# A nanobody against a putative restriction endonuclease domain

The target was a putative restriction endonuclease domain-containing protein from Pirellulaceae.

Target sequence: MNDVIGGRIGDSGAVRESDDTSYRLMTAEEYQVAQGLPPSSELIQGKVVAMNQPSISHGAICLEIAYLLKVHCKKHECGTVFGNDAGILVRRDPDSVRGADVAYCSYQRMPKEKVPDSYDAPAPEVVFEVLSKTDRWSQTHIKIGEYLGIDVLVVCVVDPKQRTVRLFRGDGSDTVLTENDTIELPEIQPTFQAKVSEFFT

Starting nanobody, numbered sequentially: QVKLEESGGGLVQAGGSLRLSCAASGSISSLNRTGWFRQAPGKEREFVADIVGSRGFKYYADSVKGRFTIYRDNYKNTVYLQMNSLKPEDTAVYYCNANRYGSRDDYWGQGTQVTVSS

Predicted structure:
Amino acid sequence: MNDVIGGRIGDSGAVRESDDTSYRLMTAEEYQVAQGLPPSSELIQGKVVAMNQPSISHGAICLEIAYLLKVHCKKHECGTVFGNDAGILVRRDPDSVRGADVAYCSYQRMPKEKVPDSYDAPAPEVVFEVLSKTDRWSQTHIKIGEYLGIDVLVVCVVDPKQRTVRLFRGDGSDTVLTENDTIELPEIQPTFQAKVSEFFT
Amino acid sequence: QVKLEESGGGLVQAGGSLRLSCAASGSISSLNRTGWFRQAPGKEREFVADIVGSRGFKYYADSVKGRFTIYRDNYKNTVYLQMNSLKPEDTAVYYCNANRYGSRDDYWGQGTQVTVSS
């Protein structure tokens, strides 16, 4: 239980361990280069957590959202669209790295020629999270709070079962959009618009 | 370990108010999320409200938005649910629920009954 040797030599920011079963909490930097990780994972408060592979329908919805955003951003040269569980550093000490389903980061926050390879990058303005059948509200709200806490401007939670999008903003507002509504995201400039039903096609 | 203890439930007429309290035995600031679920007889447990992170982001179910307010008092180590304009459909057992930093597991209180009479 008690580790006779305190701290690991040579690890910047890795000094830590204070408890009885102890195990070093992993930094985002250590996580990025770690060997033997699950095929899909996140770093949650210093611990690697395996994630289930998404369903085909989840992947199709994510791809459609990314497509609509990418078309807009190529036309207007207004930012970088990324997904595929790209790691976003949402917390330090202990560190958390979340895999985003789809995200947009303006060129103002992240210049086109300076897209970093590290998880410690400028926060995107917009994150989309597509719910799976196993998602719990407690875990979803934790992720929303983490994103808003690093100055993501809007988190768009897409519910494939209800065919809705709920928009969470840092002022505490949330708005539910149904399939027949148009999503409008002025956080993307010029304003991105799409009918919600397009995400599910 | 964290223990959660609810109080403040009771019987109230429609249109009335109640305030529920959830006291944590450890520091409430060690919890990543604290909130409330409710369960009416014969129904599945449903989300009501929570407060998340050190900045205290608040979220509400649509059925209670504008009527219920969640807030946290770190000094008293307690999360409160102010319930106004209560309706008979708010009748349920209300459970405090929390997540600790570094854990995916939920902690649950024993529940407190809220009954709204017409």
């Amino acid at each position: 239980m008690n580790d006779v040797i305190g701290g690991r030599i040579g690890d910047s920011g890795a000094v830590r361990e204070s408890d009885d079963t102890s195990y070093r909490l992993m930094t985002a930097e250590e996580y990025q280069v770690a060997q033997g990780l699950p095929p899909s994972s996140e770093l949650i408060q210093g611990k690697v957590v395996a994630m289930n592979q998404p369903s085909i329908s989840h992947g199709a919805i994510c791809l459609e959202i990314a497509y609509l955003l990418k078309v807009h951003c190529k036309k207007h040269e207004c930012g970088t669209v990324f997904g595929n569980d790209a790691g976003i550093l949402v917390r330090r000490d202990p560190d958390s790295v979340r895999g985003a389903d789809v995200a947009y980061c303006s060129y103002q926050r992240m210049p086109k020629e300076k897209v970093p390879d590290s998880y410690d990058a400028p926060a995107p303005e917009v994150v989309f999270e597509v719910l799976s059948k196993t998602d719990r509200w407690s875990q979803t709200h934790i992720k929303i709070g983490e994103y808003l806490g690093i100055d993501v401007l809007v988190v768009c939670v897409v519910d494939p079962k209800q065919r809705t999008v709920r928009l969470f903003r840092g002022d505490g507002s949330d708005t539910v959009l149904t399939e027949n509504d148009t999503i409008e995201l002025p956080e993307i400039q010029p304003t991105f618009q799409a009918k919600v039903s397009e995400f599910f096609t | 370990q964290v223990k959660l203890e609810e109080s403040g439930g009771g019987l109230v007429q429609a249109g009335g108010s109640l305030r529920l309290s959830c006291a944590a035995s450890g520091s409430i600031s060690s919890l990543n999320r604290t909130g409330w679920f409710r369960q009416a007889p014969g129904k599945e447990r449903e989300f009501v409200a929570d407060i998340v992170g050190s900045r205290g982001f608040k979220y509400y179910a649509d059925s209670v938005k504008g009527r219920f307010t969640i807030y946290r008092d770190n000094y008293k180590n307690t999360v409160y649910l102010q319930m106004n304009s209560l309706k008979p459909e708010d009748t349920a057992v209300y459970y405090c629920n929390a997540n600790r930093y570094g854990s995916r597991d939920d902690y649950w209180g024993q529940g407190t009954q809220v009954t709204v009479s017409s």

All structures and binding effects here were predicted by computation, not measured in a laboratory.

## CDR2 and CDR3 contacts

Following the first swap, Tyr59→His in CDR2, predicted binding was reduced. Tyr59 had rested against the target's His141, Ile144 and Phe168, but the variant could not be placed reliably. Histidine's smaller, more polar ring probably suited this largely hydrophobic patch poorly.

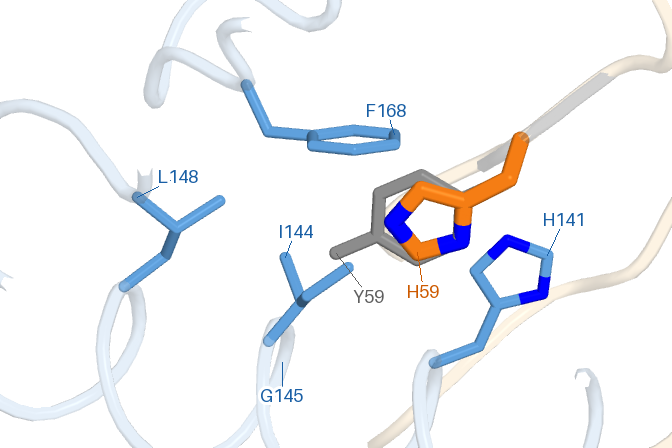
Tyr59→His overlaid on the earlier pose near His141, Ile144 and Phe168, with the old side chain gray, the new one orange and target residues blue. Throughout, dashed lines are the polar contacts of just the one model drawn; only those that persist from model to model count as bonds in the text.

Asp50→Glu, also in CDR2, made the nanobody a worse predicted binder. Asp50 had touched and hydrogen-bonded to the target's His141, whereas glutamate yielded no trustworthy complex. The charge was unchanged, suggesting that reach mattered.

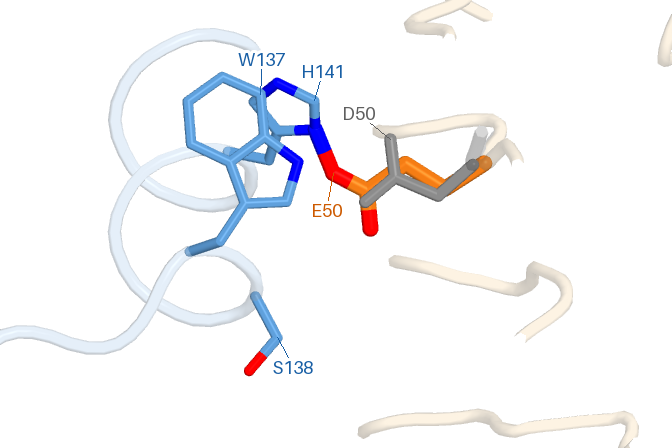
Asp50→Glu beside target Trp137, Ser138 and His141.

Between the baseline and a Tyr101→Trp variant in CDR3, the prediction favored neither. Both rings lay against the target's Gln45 and Arg91, so the larger one found no new partner. Tyrosine stayed.

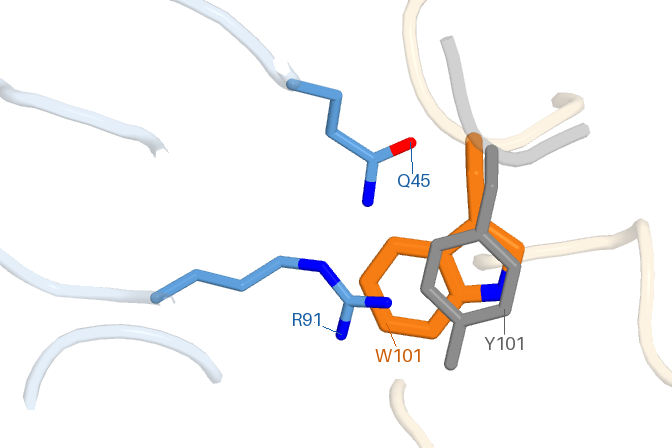
Tyr101→Trp beside target Gln45 and Arg91.

With Asp50→Arg, the nanobody was expected to bind less tightly than the baseline. A long, positive side chain replaced the short acid bonded to the target's His141, and no dependable binding arrangement emerged. Size or charge could have been responsible.

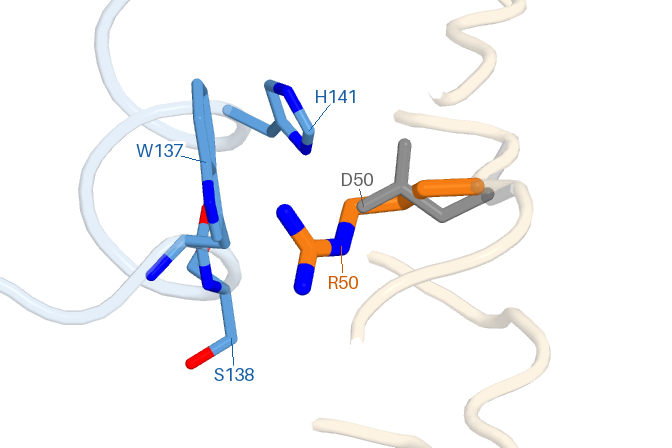
Asp50→Arg overlaid on the earlier pose near target Trp137, Ser138 and His141.

After Val52→Gln in CDR2, predicted binding fell. Valine had also leaned on the target's His141, and the variant's position was uncertain. A compact, nonpolar group apparently fitted better than a flexible amide.

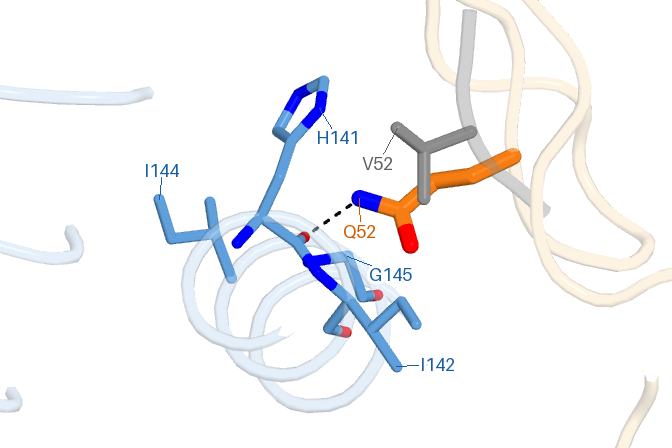
Val52→Gln beside target His141, Ile142, Ile144 and Gly145.

## Around the target's Arg91 and Arg136

Asn32→Glu in CDR1 made the nanobody a far better predicted binder. Glutamate kept asparagine's contact with the target's Ile142 and added a salt bridge to Arg91, a plausible source of the gain.

CDR3 adjusted too: Tyr101 gained contacts with the target's Ile44 and Ile142 and a hydrogen bond to Ser96, while Asn99 and Arg104 lost touch with the target's Ile142 and Val49, respectively. This became the baseline.

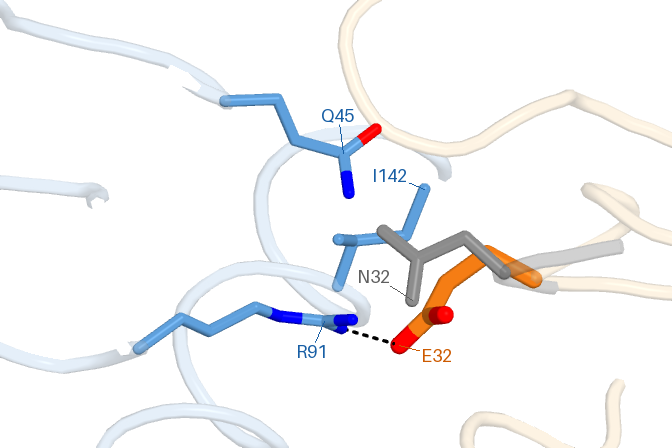
Asn32→Glu beside target Gln45, Arg91 and Ile142.

Compared with an Asp106→Glu variant in CDR3, the baseline was the better predicted binder. The longer acid retained the salt bridge to the target's Arg136 and added a hydrogen bond to Ser138, while the binder's Tyr101 gained one to the target's Arg91. These contacts did not explain the decline.

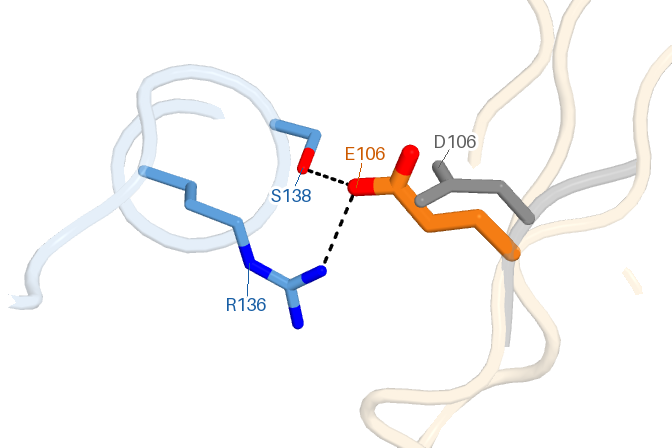
Asp106→Glu beside target Arg136 and Ser138.

## The Phe168 patch and the CDR3 loop

With Tyr59→Phe, the nanobody was expected to bind more tightly, and it became the baseline. Removing the hydroxyl preserved the ring's contacts with the target's His141, Ile144 and Phe168, suggesting that this patch preferred a wholly nonpolar ring. The gain came even though Tyr101 lost its recently acquired contacts and Glu32 approached the target's like-charged Glu146.

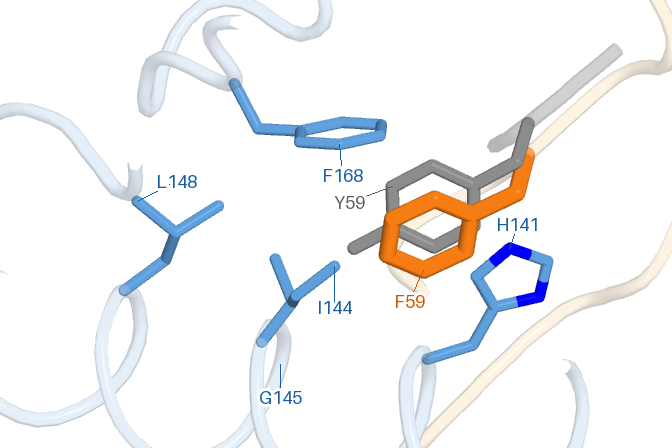
Tyr59→Phe beside target His141, Ile144 and Phe168.

Following the paired CDR3 swaps Asn99→Asp and Tyr101→Ala, predicted binding was enhanced. Asp99 hydrogen-bonded to the target's Ser138 and Gln139. Alanine gave up tyrosine's contacts with the target's Gln45 and Arg91, only grazing the surface.

The backbone of binder residues Arg100 and Gly102 now bonded to the target's Gln139, and Glu32 was no longer close to Glu146. Shedding the ring may have let the loop settle, though this trial could not divide the credit. Both swaps entered the baseline.

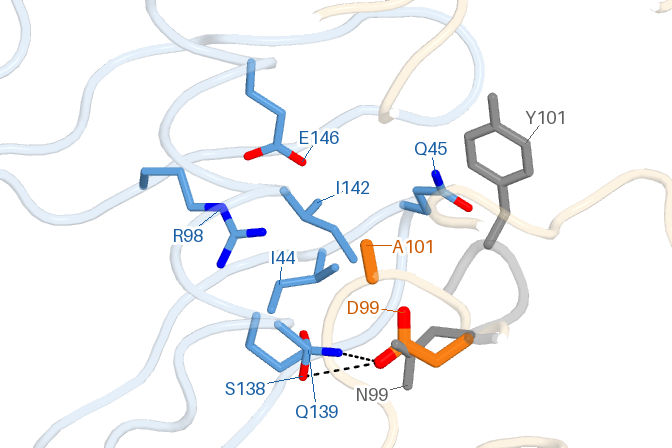
Asn99→Asp and Tyr101→Ala near target Gln45, Ser138, Gln139 and Ile142.

The reversal Phe59→Tyr made the nanobody a worse predicted binder. The ring kept its neighbors, and its hydroxyl even bonded to the backbone of the target's Gly145. That bond perhaps failed to repay the cost of pulling the hydroxyl out of water.

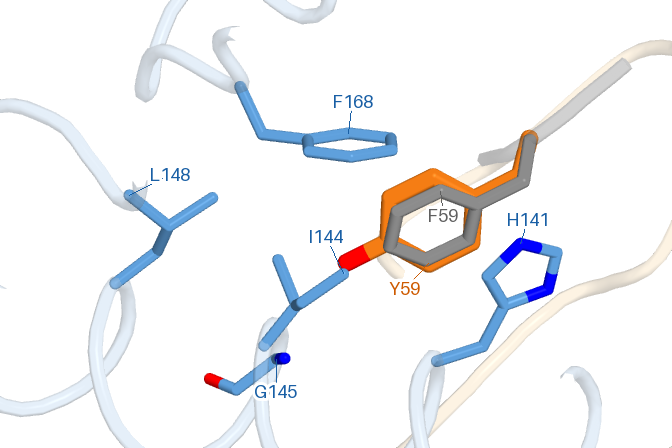
Phe59→Tyr beside target His141, Ile144, Gly145 and Phe168.

Of the baseline and an Ala101→His variant, the prediction favored the baseline. Histidine only brushed the target's Gln45 and Pro94, and the nanobody shifted. Hydrogen bonds from Asp99 to the target's Ser138 and from Arg100 to its Gln139 disappeared, while Glu32 again neared its Glu146. The ring seemed to unsettle the loop.

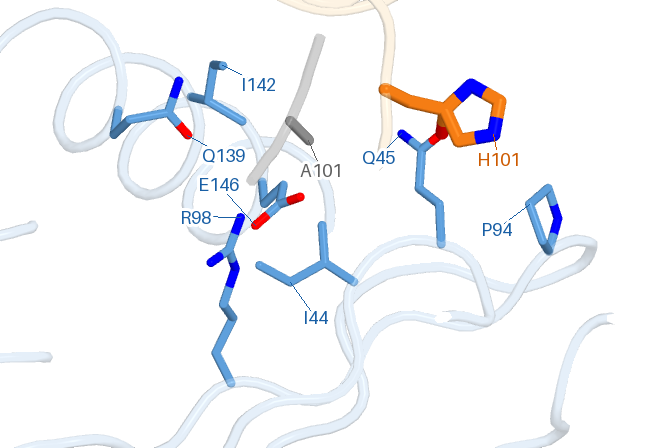
Ala101→His near target Gln45, Pro94 and Gln139.

## Along the His141 helix

With Asp50→Leu, the nanobody was expected to bind far less tightly. Leucine touched the target's Ser138 and His141 but could not form aspartate's hydrogen bond. The binder moved, and CDR3 lost its bond to Ser138 and its backbone bonds to Gln139. Taken with glutamate and arginine, this suggested that position 50 needed both short reach and a hydrogen bond acceptor.

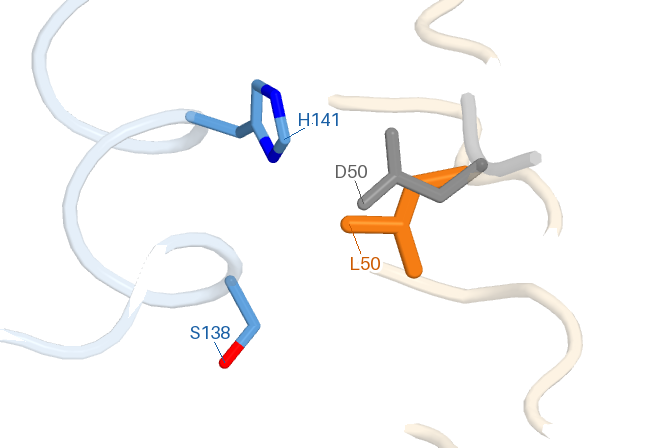
Asp50→Leu beside target Ser138 and His141.

After Arg33→Leu in CDR1, predicted binding was essentially unaltered, and arginine stayed. Both side chains sat against the target's Ser138 and Ile142, so the positive charge appeared dispensable. Additional CDR3 contacts with the target's Gln45, Arg136 and Ser138 brought no clear benefit.

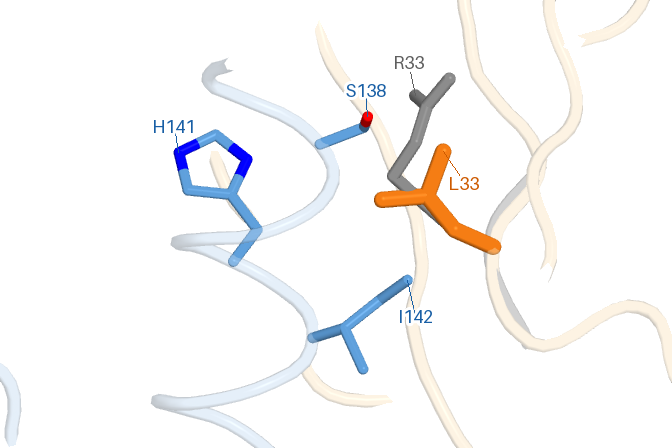
Arg33→Leu beside target Ser138, His141 and Ile142.

Phe59→Asp made the nanobody a far worse predicted binder, with no credible placement on the target. A small charged group had replaced the ring covering the target's His141, Ile144 and Phe168. Burying a carboxylate there would probably have been costly.

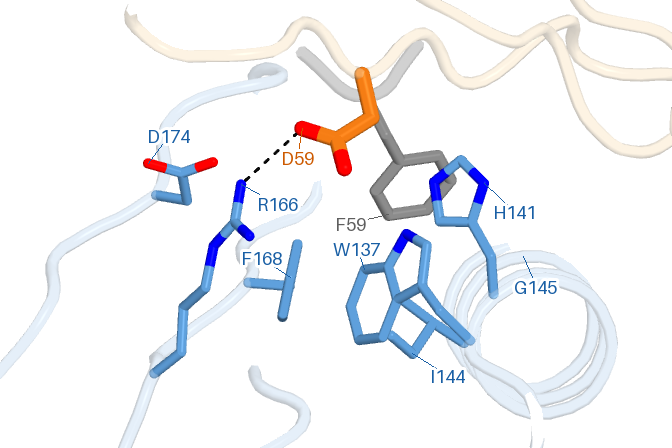
Phe59→Asp near target His141, Ile144, Phe168 and Asp174.

## The Gln45 edge and the central helix

Against a Ser103→Val variant in CDR3, the baseline was the stronger predicted binder. Serine had just reached the target's Gln139, while valine made no lasting contact, and Asp99 lost its bond to the target's Ser138. The branched side chain may have altered the loop's shape.

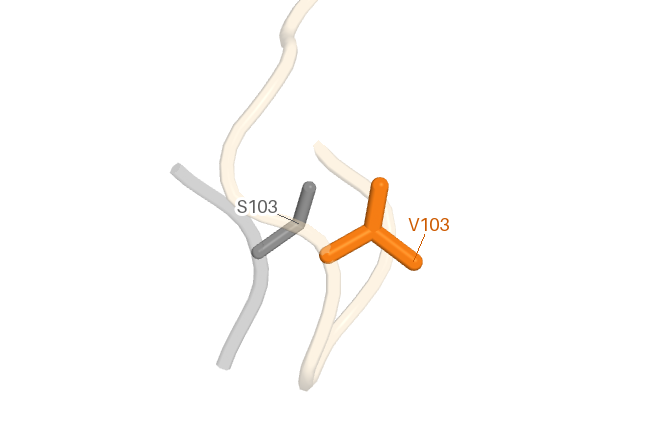
Ser103→Val, with no target residue close enough to be drawn.

With Ala101→Tyr, the nanobody was expected to bind less tightly. The restored ring met the target's Gln45, Arg91 and Pro94, but the binder shifted. As Gly102 bonded to the target's Gln45, CDR3 lost its bond to Ser138 and its backbone bonds to Gln139. Because Asp99 remained, this trial showed that alanine mattered in the paired swap, probably by leaving the loop room.

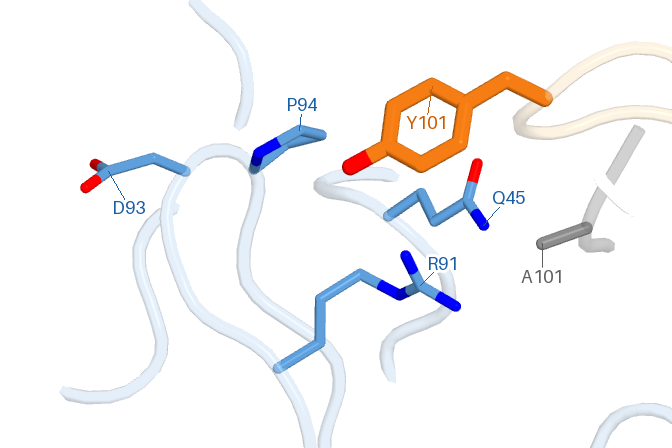
Ala101→Tyr near target Gln45, Arg91 and Pro94, with the old binder overlaid on the new pose.

Following Ser30→Met in CDR1, predicted binding was about the same. Methionine made fuller contact with the target's Gln45, which serine had only skimmed, but nonpolar bulk beside this polar residue apparently offered little. Serine stayed.

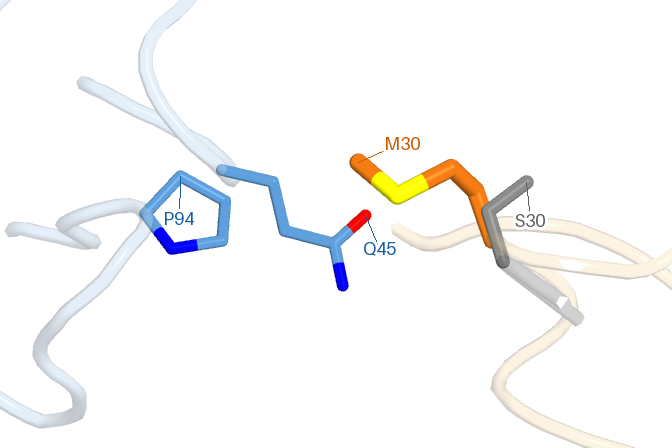
Ser30→Met beside target Gln45 and Pro94.

Phe59→Leu made the nanobody a far worse predicted binder. Leucine still reached the target's His141 and Phe168, but no longer Ile144. Asp50 also lost its packing against His141, and CDR3 its backbone bonds to the target's Gln139. Hydrophobicity alone seemed insufficient without the broad, flat ring.

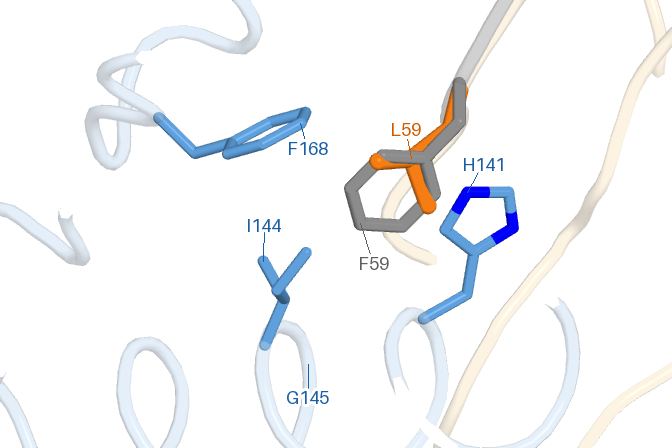
Phe59→Leu beside target His141, Ile144 and Phe168.

## What this target wants

The best design carried Asn32→Glu, Tyr59→Phe, Asn99→Asp and Tyr101→Ala. It was predicted to bind far better than the starting nanobody, with a confidently modelled interface.

Final sequence: QVKLEESGGGLVQAGGSLRLSCAASGSISSLERTGWFRQAPGKEREFVADIVGSRGFKFYADSVKGRFTIYRDNYKNTVYLQMNSLKPEDTAVYYCNADRAGSRDDYWGQGTQVTVSS

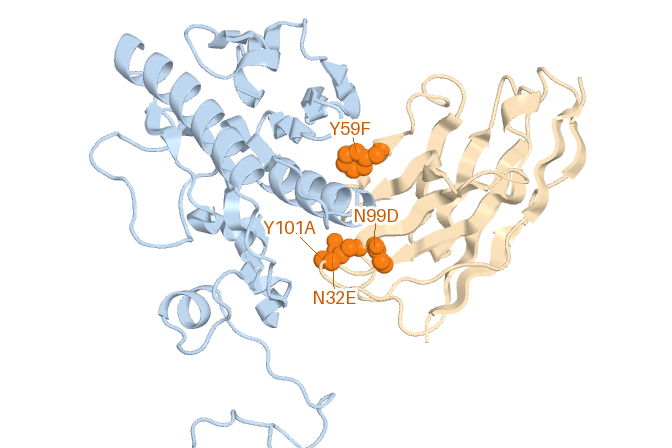
The final complex, with the target pale blue, the binder pale orange and the changed side chains as orange spheres.

The predictions favored a close fit along the target helix running from Ser138 to Gly149. On the binder, that meant a short acid at 50 to bond with His141, compact nonpolar valine at 52, and phenylalanine at 59 to cover His141, Ile144 and Phe168.

Glutamate was favored over asparagine at binder position 32, although in the final model it bonded to the target's Gln45 instead of Arg91, so the salt bridge may not be essential. In CDR3, the favored combination was Asp99 with small residues at 101 and 103, holding the loop against the target's Ser138 and Gln139.

The binder's Phe47, Arg55 and Phe57 also lined the helix, while framework residues Asp62 and Lys65 formed salt bridges with the target's Arg166 and Asp174, respectively. None of these was varied. Positions 30 and 33 each tolerated the hydrophobic replacement tried.

The predictions argued against longer or nonpolar residues at 50, glutamine at 52, polar or nonaromatic residues at 59, rings at 101 alongside Asp99, valine at 103 and a longer acid at 106. Extra contacts alone were no guarantee of better predicted binding, especially when they came at the expense of the CDR3 hydrogen bonds.